Researcher: The target is an ArsR family transcriptional regulator from the Terrabacteria group: MTAQLELVETFAALGDPVRQLIVERLAEGDATVNELAALFPISLQAVSRHIKVLEAAGVVSRSRVAQSRPVHLEAASLIRTADWLEAHRLRLESRYERLDAVLEELKES

The starting binder is an antibody Fv: VH: EVQLVESGGGLVQPGGSLRLSCAASGFTFSTKAMNWVRQAPGKGLEWVSWILGNGGLIYYADSVKGRFTISRDNAKNSLSLQMNSLRDEDTAVYYCARDFVYKGRRMMDVWGQGTTVTVSS VL: DIQMTQSPSSVSASVGDRVTITCRASQGINNRLAWYQQKPGKAPKFLIYAASILASGVPSRFSGSGSGTDFTLTISSLQPEDFATYYCLQLNSVPLTFGGGTKVEIK

Structure prediction before any mutation:
């Protein structure tokens, strides 16, 4: 079950306000760990650990440019998460449509 | 001119509440994180709380966690500190301070003049 | 939590003296350290950030150095307006912590 496990890992990685803000910043463009750490009053080590959690879940990737290791947002994992939420929303709407049909049948009696 | 002006200090009994305000001017308030820092009479500086520019992330010193609430109204350029369950040790001058980032380096670069809170029976 | 140990707690000096103030962090904070000057009844005044970079308008007689755990503020030739209390602040991680202060007094 690789697709469902990947989804769970993505939700877990995004279930933190610092990691959400990192993703928001990276949506504007790549950034180094030092640039990301400057946004928060937590240690560089703590920010680096957040980035590793995001990387392990496939939300971000790292490249090597000389001694720089910019962090890049990988949109594919976010798209899978959004698709799951939309599918669940559609199932809920379908349940309400079936309930409406039952209620209309009861009125006819 | 960049300015921060605190208000709302006063005398209050232990267990009471006060709300401090900090009016900001001369800069884009919504893009700057903010701090509250206090100084008890004859003592050093103690950091109290930090809030991100959009309000989406907040930290507190352990000594005030659960009793104080930092908030901001970016439409009014206003920072607030709601102080509940006040204790004698909360007696201090309270400063608001701008948290500024330049070329990846953080600083508290602009401070208000302070407002005095006295907690006394 | 990161404790900042500032020394000396006070120093008596004359106009023209070289004054050195130190701060030691209980764990590494890279260069995420600032220095502030405070006169009685006034708010702290921002002097130095990133351990060594002078804030705009700060006289060149002030300098900062250090990285990791050991930091120094130096006033190369003390002036009458420099008699004040000086604080370091670590900006590495919450809770943000100040040193205990160093009072620079007239001899």
């Amino acid at each position: 079950m690789t697709a469902q496990l990947e989804l769970v890992e993505t939700f877990a990685a995004l279930g933190d306000p610092v990691r959400q803000l990192i993703v928001e910043r990276l949506a504007e463009g790549d950034a180094t760990v030092n640039e990301l750490a400057a946004l928060f009053p937590i240690s560089l080590q703590a920010v680096s650990r957040h980035i590793k959690v995001l990387e392990a879940a496939g939300v971000v990737s790292r490249s090597r440019v000389a001694q720089s290791r910019p962090v890049h947002l990988e949109a594919a994992s976010l798209i899978r998460t959004a698709d799951w939420l939309e599918a669940h929303r559609l199932r809920l709407e379908s349940r309400y449509e079936r309930l409406d049909a039952v209620l209309e049948e009861l009125k006819e009696s | 001119e960049v300015q921060l002006v605190e208000s709302g200090g006063g005398l209050v009994q232990p267990g009471g509440s006060l709300r401090l305000s900090c009016a900001a001017s001369g800069f884009t308030f919504s893009t700057k994180a903010m701090n509250w820092v206090r100084q008890a009479p004859g003592k050093g500086l103690e950091w109290v709380s930090w809030i991100l520019g959009n309000g989406g992330l907040i930290y507190y010193a352990d000594s005030v966690k659960g009793r104080f609430t930092i908030s901001r109204d970016n439409a009014k350029n206003s920072l607030s500190l709601q102080m509940n369950s006040l204790r004698d040790e909360d007696t201090a001058v309270y400063y608001c301070a701008r948290d500024f980032v330049y070329k990846g380096r953080r600083m508290m670069d602009v401070w208000g003049q302070g407002t005095t809170v006295t907690v006394s029976s | 939590d990161i404790q900042m140990t500032q020394s000396p707690s006070s120093v008596s000096a004359s106009v023209g003296d070289r004054v050195t103030i130190t701060c030691r962090a209980s764990q590494g904070i890279n260069n995420r350290l600032a220095w502030y000057q405070q006169k009685p009844g006034k708010a702290p005044k921002f002097l130095i950030y990133a351990a060594s970079i002078l804030a705009s308008g700060v006289p060149s007689r002030f300098s900062g150095s250090g990285s990791g755990t050991d930091f120094t503020l130096t006033i190369s030739s003390l002036q009458p307006e420099d008699f004040a209390t000086y604080y370091c602040l670590q900006l590495n991680s919450v809770p943000l912590t100040f040193g205990g202060g160093t009072k620079v007094e007239i001899k």

Where do they meet?

Modeller: Along helical residues P17, V18, L21 and A38, and the loop from F40 to S43. Numbering is sequential along each chain; binder residues carry VH or VL, and the rest are the target's. VH L57 covers P17, V18, L21 and F40, while VH W50, VH Y59, VH R106 and VL V94 surround P41. Every structure and outcome here is computed rather than measured, with effects judged by comparing predicted interfaces.

Researcher: Call the running best the template. VH G104, in CDR-H3, grazes A38. Is VH G104→A predicted to bind better, worse or the same?

Modeller: Better, so it becomes the template. Alanine rests against helical E35. Its methyl group probably adds contact surface, and may restrain a loop that glycine leaves flexible.

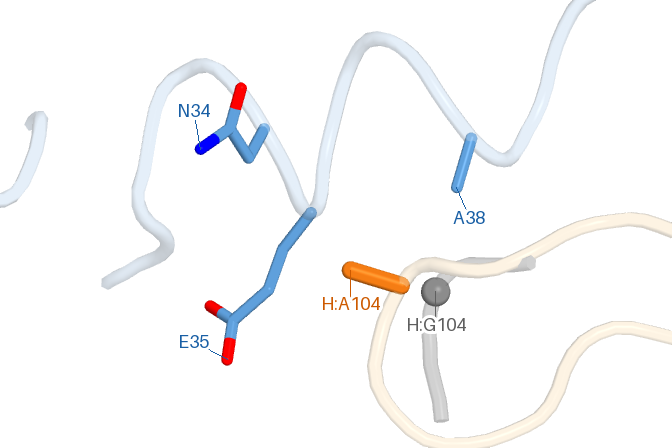
VH G104→A near N34, E35 and A38, with the old side chain gray, the new one orange and target residues blue. Dashes in these pictures mark polar contacts in a single prediction; the text goes by what most predictions agree on, which may be fewer bonds.

Researcher: VL N30, in CDR-L1, brushes L44. Does VL N30→I show enhanced predicted affinity?

Modeller: No, comparable, and the template stays. Isoleucine also only skims L44, apparently too peripheral for its hydrophobic surface to help.

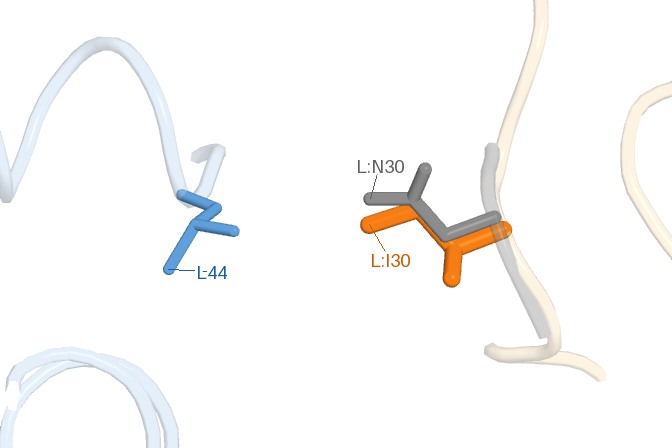
VL N30→I beside L44.

Researcher: VL R32 lightly touches N34, A37 and L44. Should I expect VL R32→L to boost binding?

Modeller: No, expect a decline. Leucine makes no lasting target contact, which suggests this CDR-L1 position needs arginine's reach or charge.

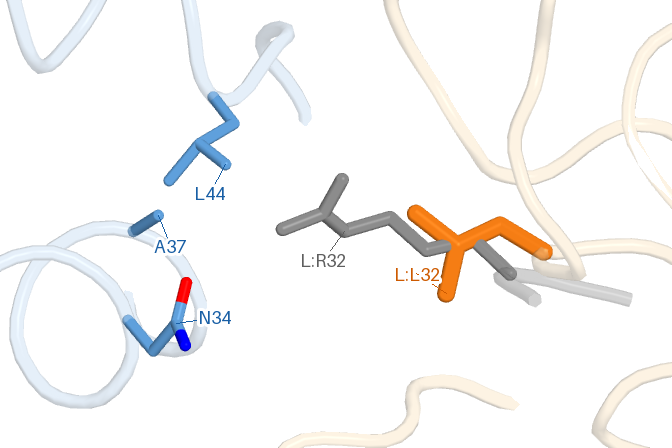
VL R32→L with N34, A37 and L44.

Researcher: In the template, VH R106 lies against P41, VL R32 keeps those light contacts, and VL N92 shares a backbone hydrogen bond with S43. Does combining VH R106→Y, VL R32→Y and VL N92→R weaken predicted binding?

Modeller: Yes, greatly. This candidate cannot be placed reliably on the target, so its contacts are unknown. Rigid rings may fit poorly where flexible arginines sit, but no single mutation can be blamed.

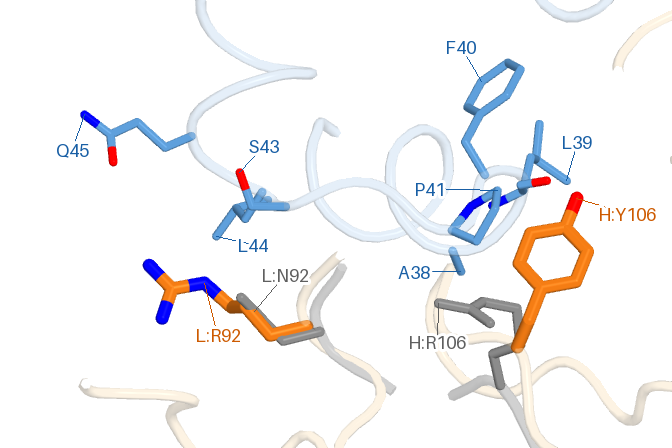
VL N92→R and VH R106→Y overlaid on the template's pose, near A38, F40, P41 and S43.

Researcher: VH L52 sits against L21, VH N54 skims L21 and E24, and VH R105 grazes A38. How does predicted binding compare with VH L52→F, VH N54→V and VH R105→D together?

Modeller: It is far better, and this becomes the template. Phenylalanine meets both L21 and F40, valine has no stable contact, and aspartate still grazes A38. VH R106 now presses against A38 and hydrogen-bonds to its backbone, while VL R32 settles against L44. The ring plausibly fills the hydrophobic patch better, and aspartate may ease repulsion within a positively charged CDR-H3, but the gain belongs to the set.

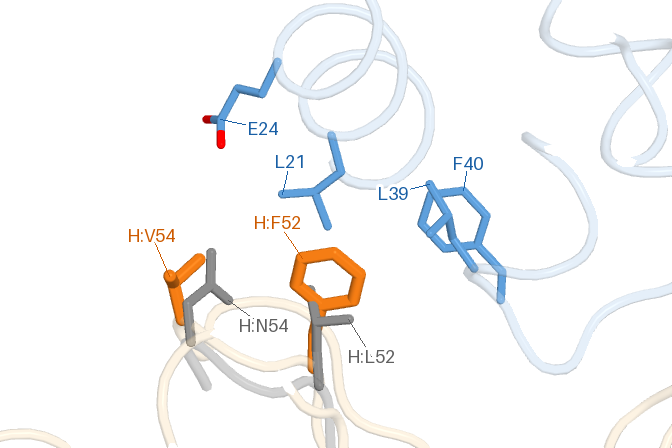
VH L52→F and VH N54→V with L21, E24, L39 and F40.

Researcher: VL L96, in CDR-L3, just reaches P41. Does VL L96→F enhance modelled affinity?

Modeller: No, it diminishes it. The ring contacts P41 more fully, but VH R106 loses its packing against A38 and P41, and VL R32 against L44. Extra bulk seems to crowd these neighbours, so leucine stays.

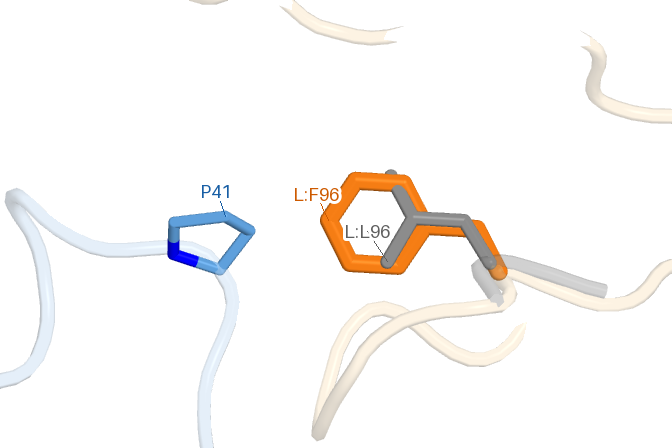
VL L96→F beside P41.

Researcher: VH F52, in CDR-H2, spans L21 and F40. Should I expect a boost in binding from VH F52→R?

Modeller: No, expect a steep decline. Arginine keeps L21 but loses F40. VH R106 also loses its hold on A38, and VH A104 the contact it has with N34 in this template. A charge on this hydrophobic patch is probably costly enough to unsettle CDR-H3 too.

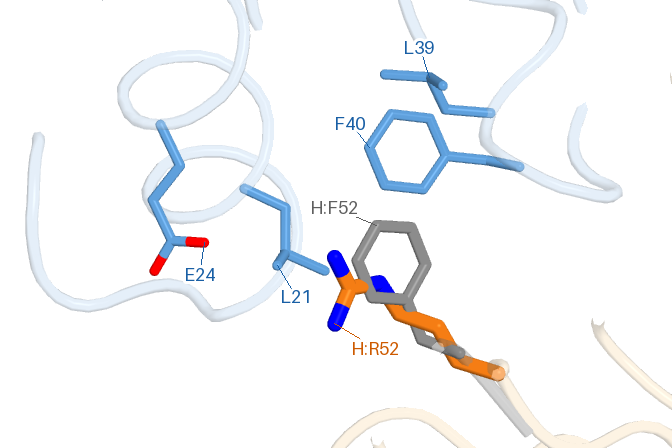
VH F52→R with L21, E24, L39 and F40.

Researcher: VL N92, in CDR-L3, pairs backbone to backbone with S43. Does VL N92→D weaken predicted binding?

Modeller: No, it looks unaffected, and the template stays. The bond persists, as expected for one that uses no side-chain atoms. Aspartate also leans on S43, and VL R32 gains a hydrogen bond to the I42 backbone, without evident benefit.

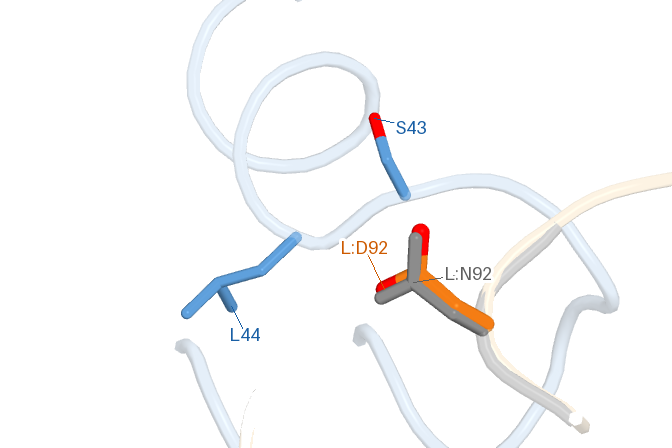
VL N92→D with S43 and L44.

Researcher: VH K32 in CDR-H1 and VL I53 in CDR-L2 have no regular target contact, and VH D105 brushes A38. Is a candidate with VH K32→Y, VH D105→H and VL I53→T predicted to bind better, worse or the same?

Modeller: Worse. Tyrosine and threonine stay off the target and histidine still brushes A38, but VH R106 no longer nestles against that residue. Removing the neighbouring aspartate might loosen this arginine, though the three effects cannot be separated.

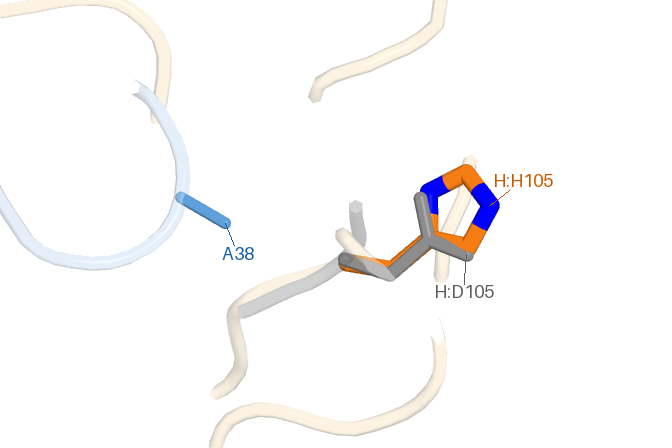
VH D105→H beside A38.

Researcher: VH K103 skims E35 and A38, and VH D105 skims A38. VH R106 hydrogen-bonds to the A38 and F40 backbones and lies along A38 and P41. Do VH K103→N, VH D105→V and VH R106→M together enhance computed affinity?

Modeller: No, it is diminished. Asparagine loses touch with the target, valine only grazes A38, and VL R32 stops packing against L44. Methionine covers F40 and P41 but cannot donate arginine's hydrogen bonds. That is a likely cause, although the other mutations may contribute.

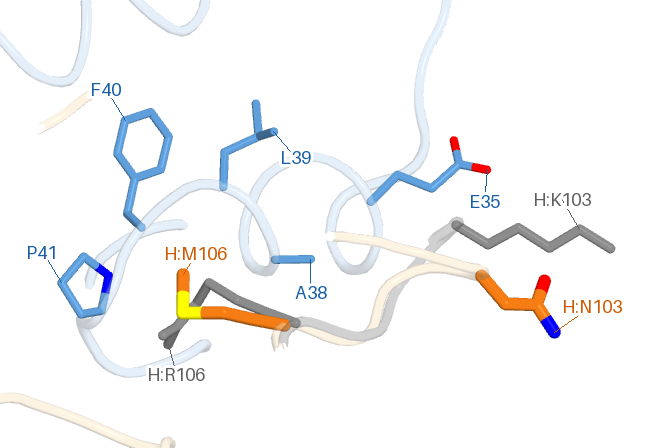
VH R106→M and VH K103→N with E35, A38, F40 and P41.

Researcher: Returning to VH F52, against L21 and F40, should I expect VH F52→H to boost binding?

Modeller: No, expect no real change, so phenylalanine stays. Histidine holds only L21, as arginine does, so losing F40 alone cannot explain arginine's result. A flat, largely neutral ring may be what suits this position.

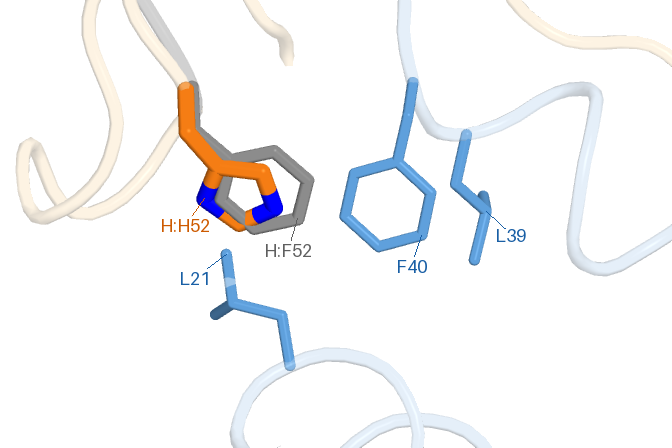
VH F52→H with L21, L39 and F40.

Researcher: VH A104 rests on N34 and E35. Does VH A104→S weaken modelled binding?

Modeller: No, it appears unaffected, and alanine is kept. Serine retains only N34, while VL R32 gains a hydrogen bond to the I42 backbone. This polar stretch of helix seems to accept either small side chain.

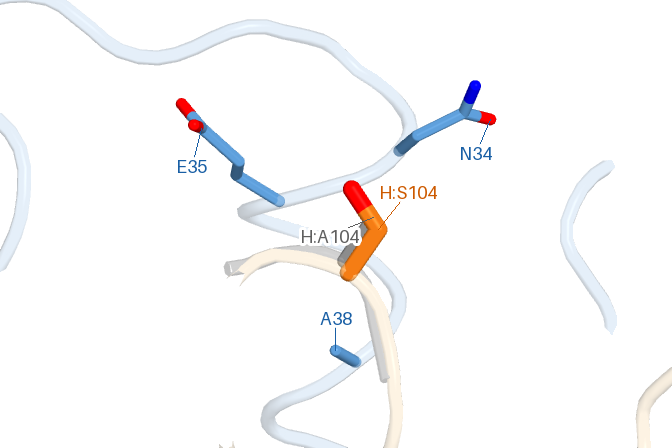
VH A104→S with N34, E35 and A38.

Researcher: VH V54, in CDR-H2, has no consistent target contact. Is VH V54→N better, worse or the same for predicted binding?

Modeller: Better, making it the template. The restored asparagine hydrogen-bonds to E24, and VL R32 to the I42 backbone. An amide can donate to glutamate where valine cannot, which probably explains the gain. It also suggests the earlier triple mutation succeeds despite its valine.

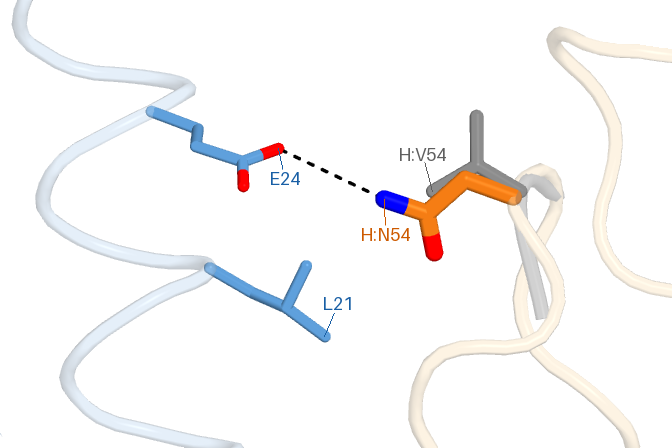
VH V54→N with L21 and E24.

Researcher: VH R106 still bonds to the A38 and F40 backbones and lies against A38 and P41. Does VH R106→L show enhanced predicted affinity?

Modeller: No, greatly diminished. The binder shifts to a different pose, where leucine only brushes I79, R80 and D83. Arginine probably anchors the original pose by donating to exposed carbonyls at the helix end, which a hydrocarbon side chain cannot do.

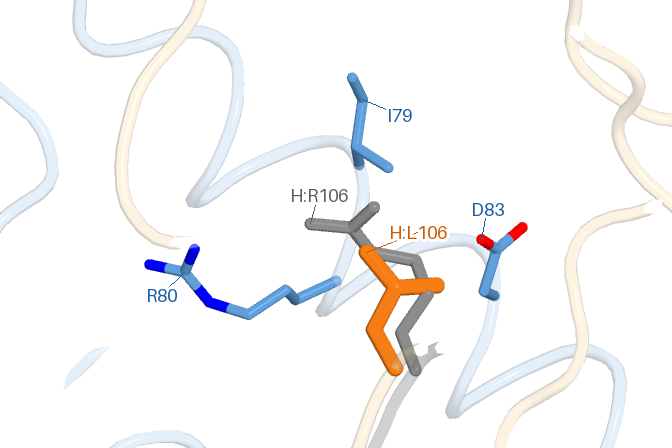
VH R106→L near I79, R80 and D83, with the template overlaid on the candidate's pose.

Researcher: VL R32 now hydrogen-bonds to the I42 backbone and leans on L44. Should I expect VL R32→Q to boost binding?

Modeller: No, a decline is likely. Glutamine makes no persistent contact, and VH R106 loses its packing against A38. Polar glutamine and nonpolar leucine both fall short, again pointing to length or positive charge.

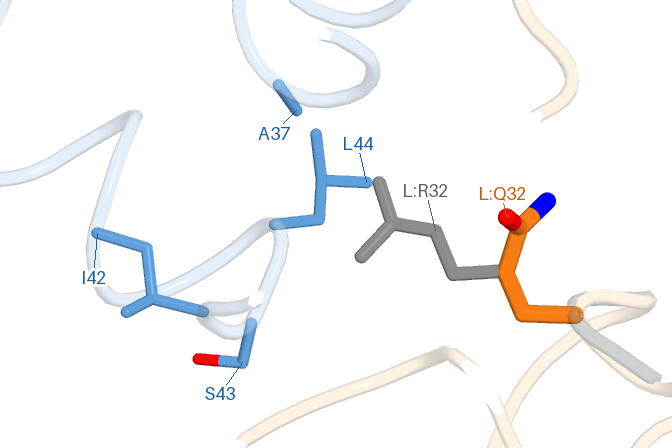
VL R32→Q with A37, I42, S43 and L44.

Researcher: VH D99 and VH M107, in CDR-H3, have no stable target contact, while VL S93 sits against I42. Does combining VH D99→Q, VH M107→I and VL S93→T weaken predicted binding?

Modeller: Yes, severely. Threonine touches I42 and S43, and the two VH replacements remain off the target. Yet VH Y59 loses I42, VH R106 loses P41, and VL R32 loses its bond to I42. The VH mutations may disturb the loop's support, or threonine may crowd its neighbours; the contacts do not settle which.

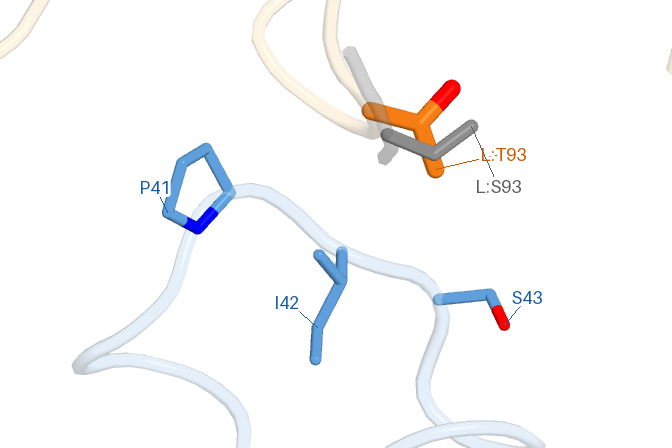
VL S93→T with P41, I42 and S43.

Researcher: Which candidate ranks highest overall?

Modeller: The one carrying VH L52→F, VH G104→A and VH R105→D, with VH N54 restored and VL unchanged. Its interface is confidently modelled, and it is predicted to bind far better than the start.

Its sequence is: VH: EVQLVESGGGLVQPGGSLRLSCAASGFTFSTKAMNWVRQAPGKGLEWVSWIFGNGGLIYYADSVKGRFTISRDNAKNSLSLQMNSLRDEDTAVYYCARDFVYKADRMMDVWGQGTTVTVSS VL: DIQMTQSPSSVSASVGDRVTITCRASQGINNRLAWYQQKPGKAPKFLIYAASILASGVPSRFSGSGSGTDFTLTISSLQPEDFATYYCLQLNSVPLTFGGGTKVEIK

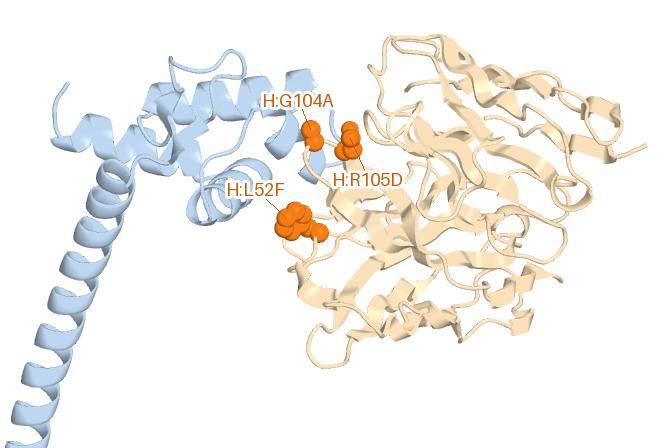
The whole final complex, target pale blue and binder pale orange, with side chains that differ from the start as orange spheres.

Researcher: What does this target want from a binder?

Modeller: The predictions favor hydrogen bonds to its exposed backbone: arginine at VH 106 for A38 and F40, arginine at VL 32 for I42, and the backbones of VL V94 and VL N92 for P41 and S43. VH W50 and VH Y59 supply aromatic packing around P41, and VH L57 covers the hydrophobic patch, though none of those three is varied here.

They also favor phenylalanine or histidine at VH 52 against L21, asparagine at VH 54 for E24, and alanine or serine at VH 104 beside N34. Aspartate at VH 105 accompanies a large gain, but its own share is unresolved.

They disfavor replacing either backbone-binding arginine, putting arginine at VH 52, or crowding P41 with phenylalanine at VL 96. They also suggest caution with VH D99 and VH M107, which may support the interface without touching the target.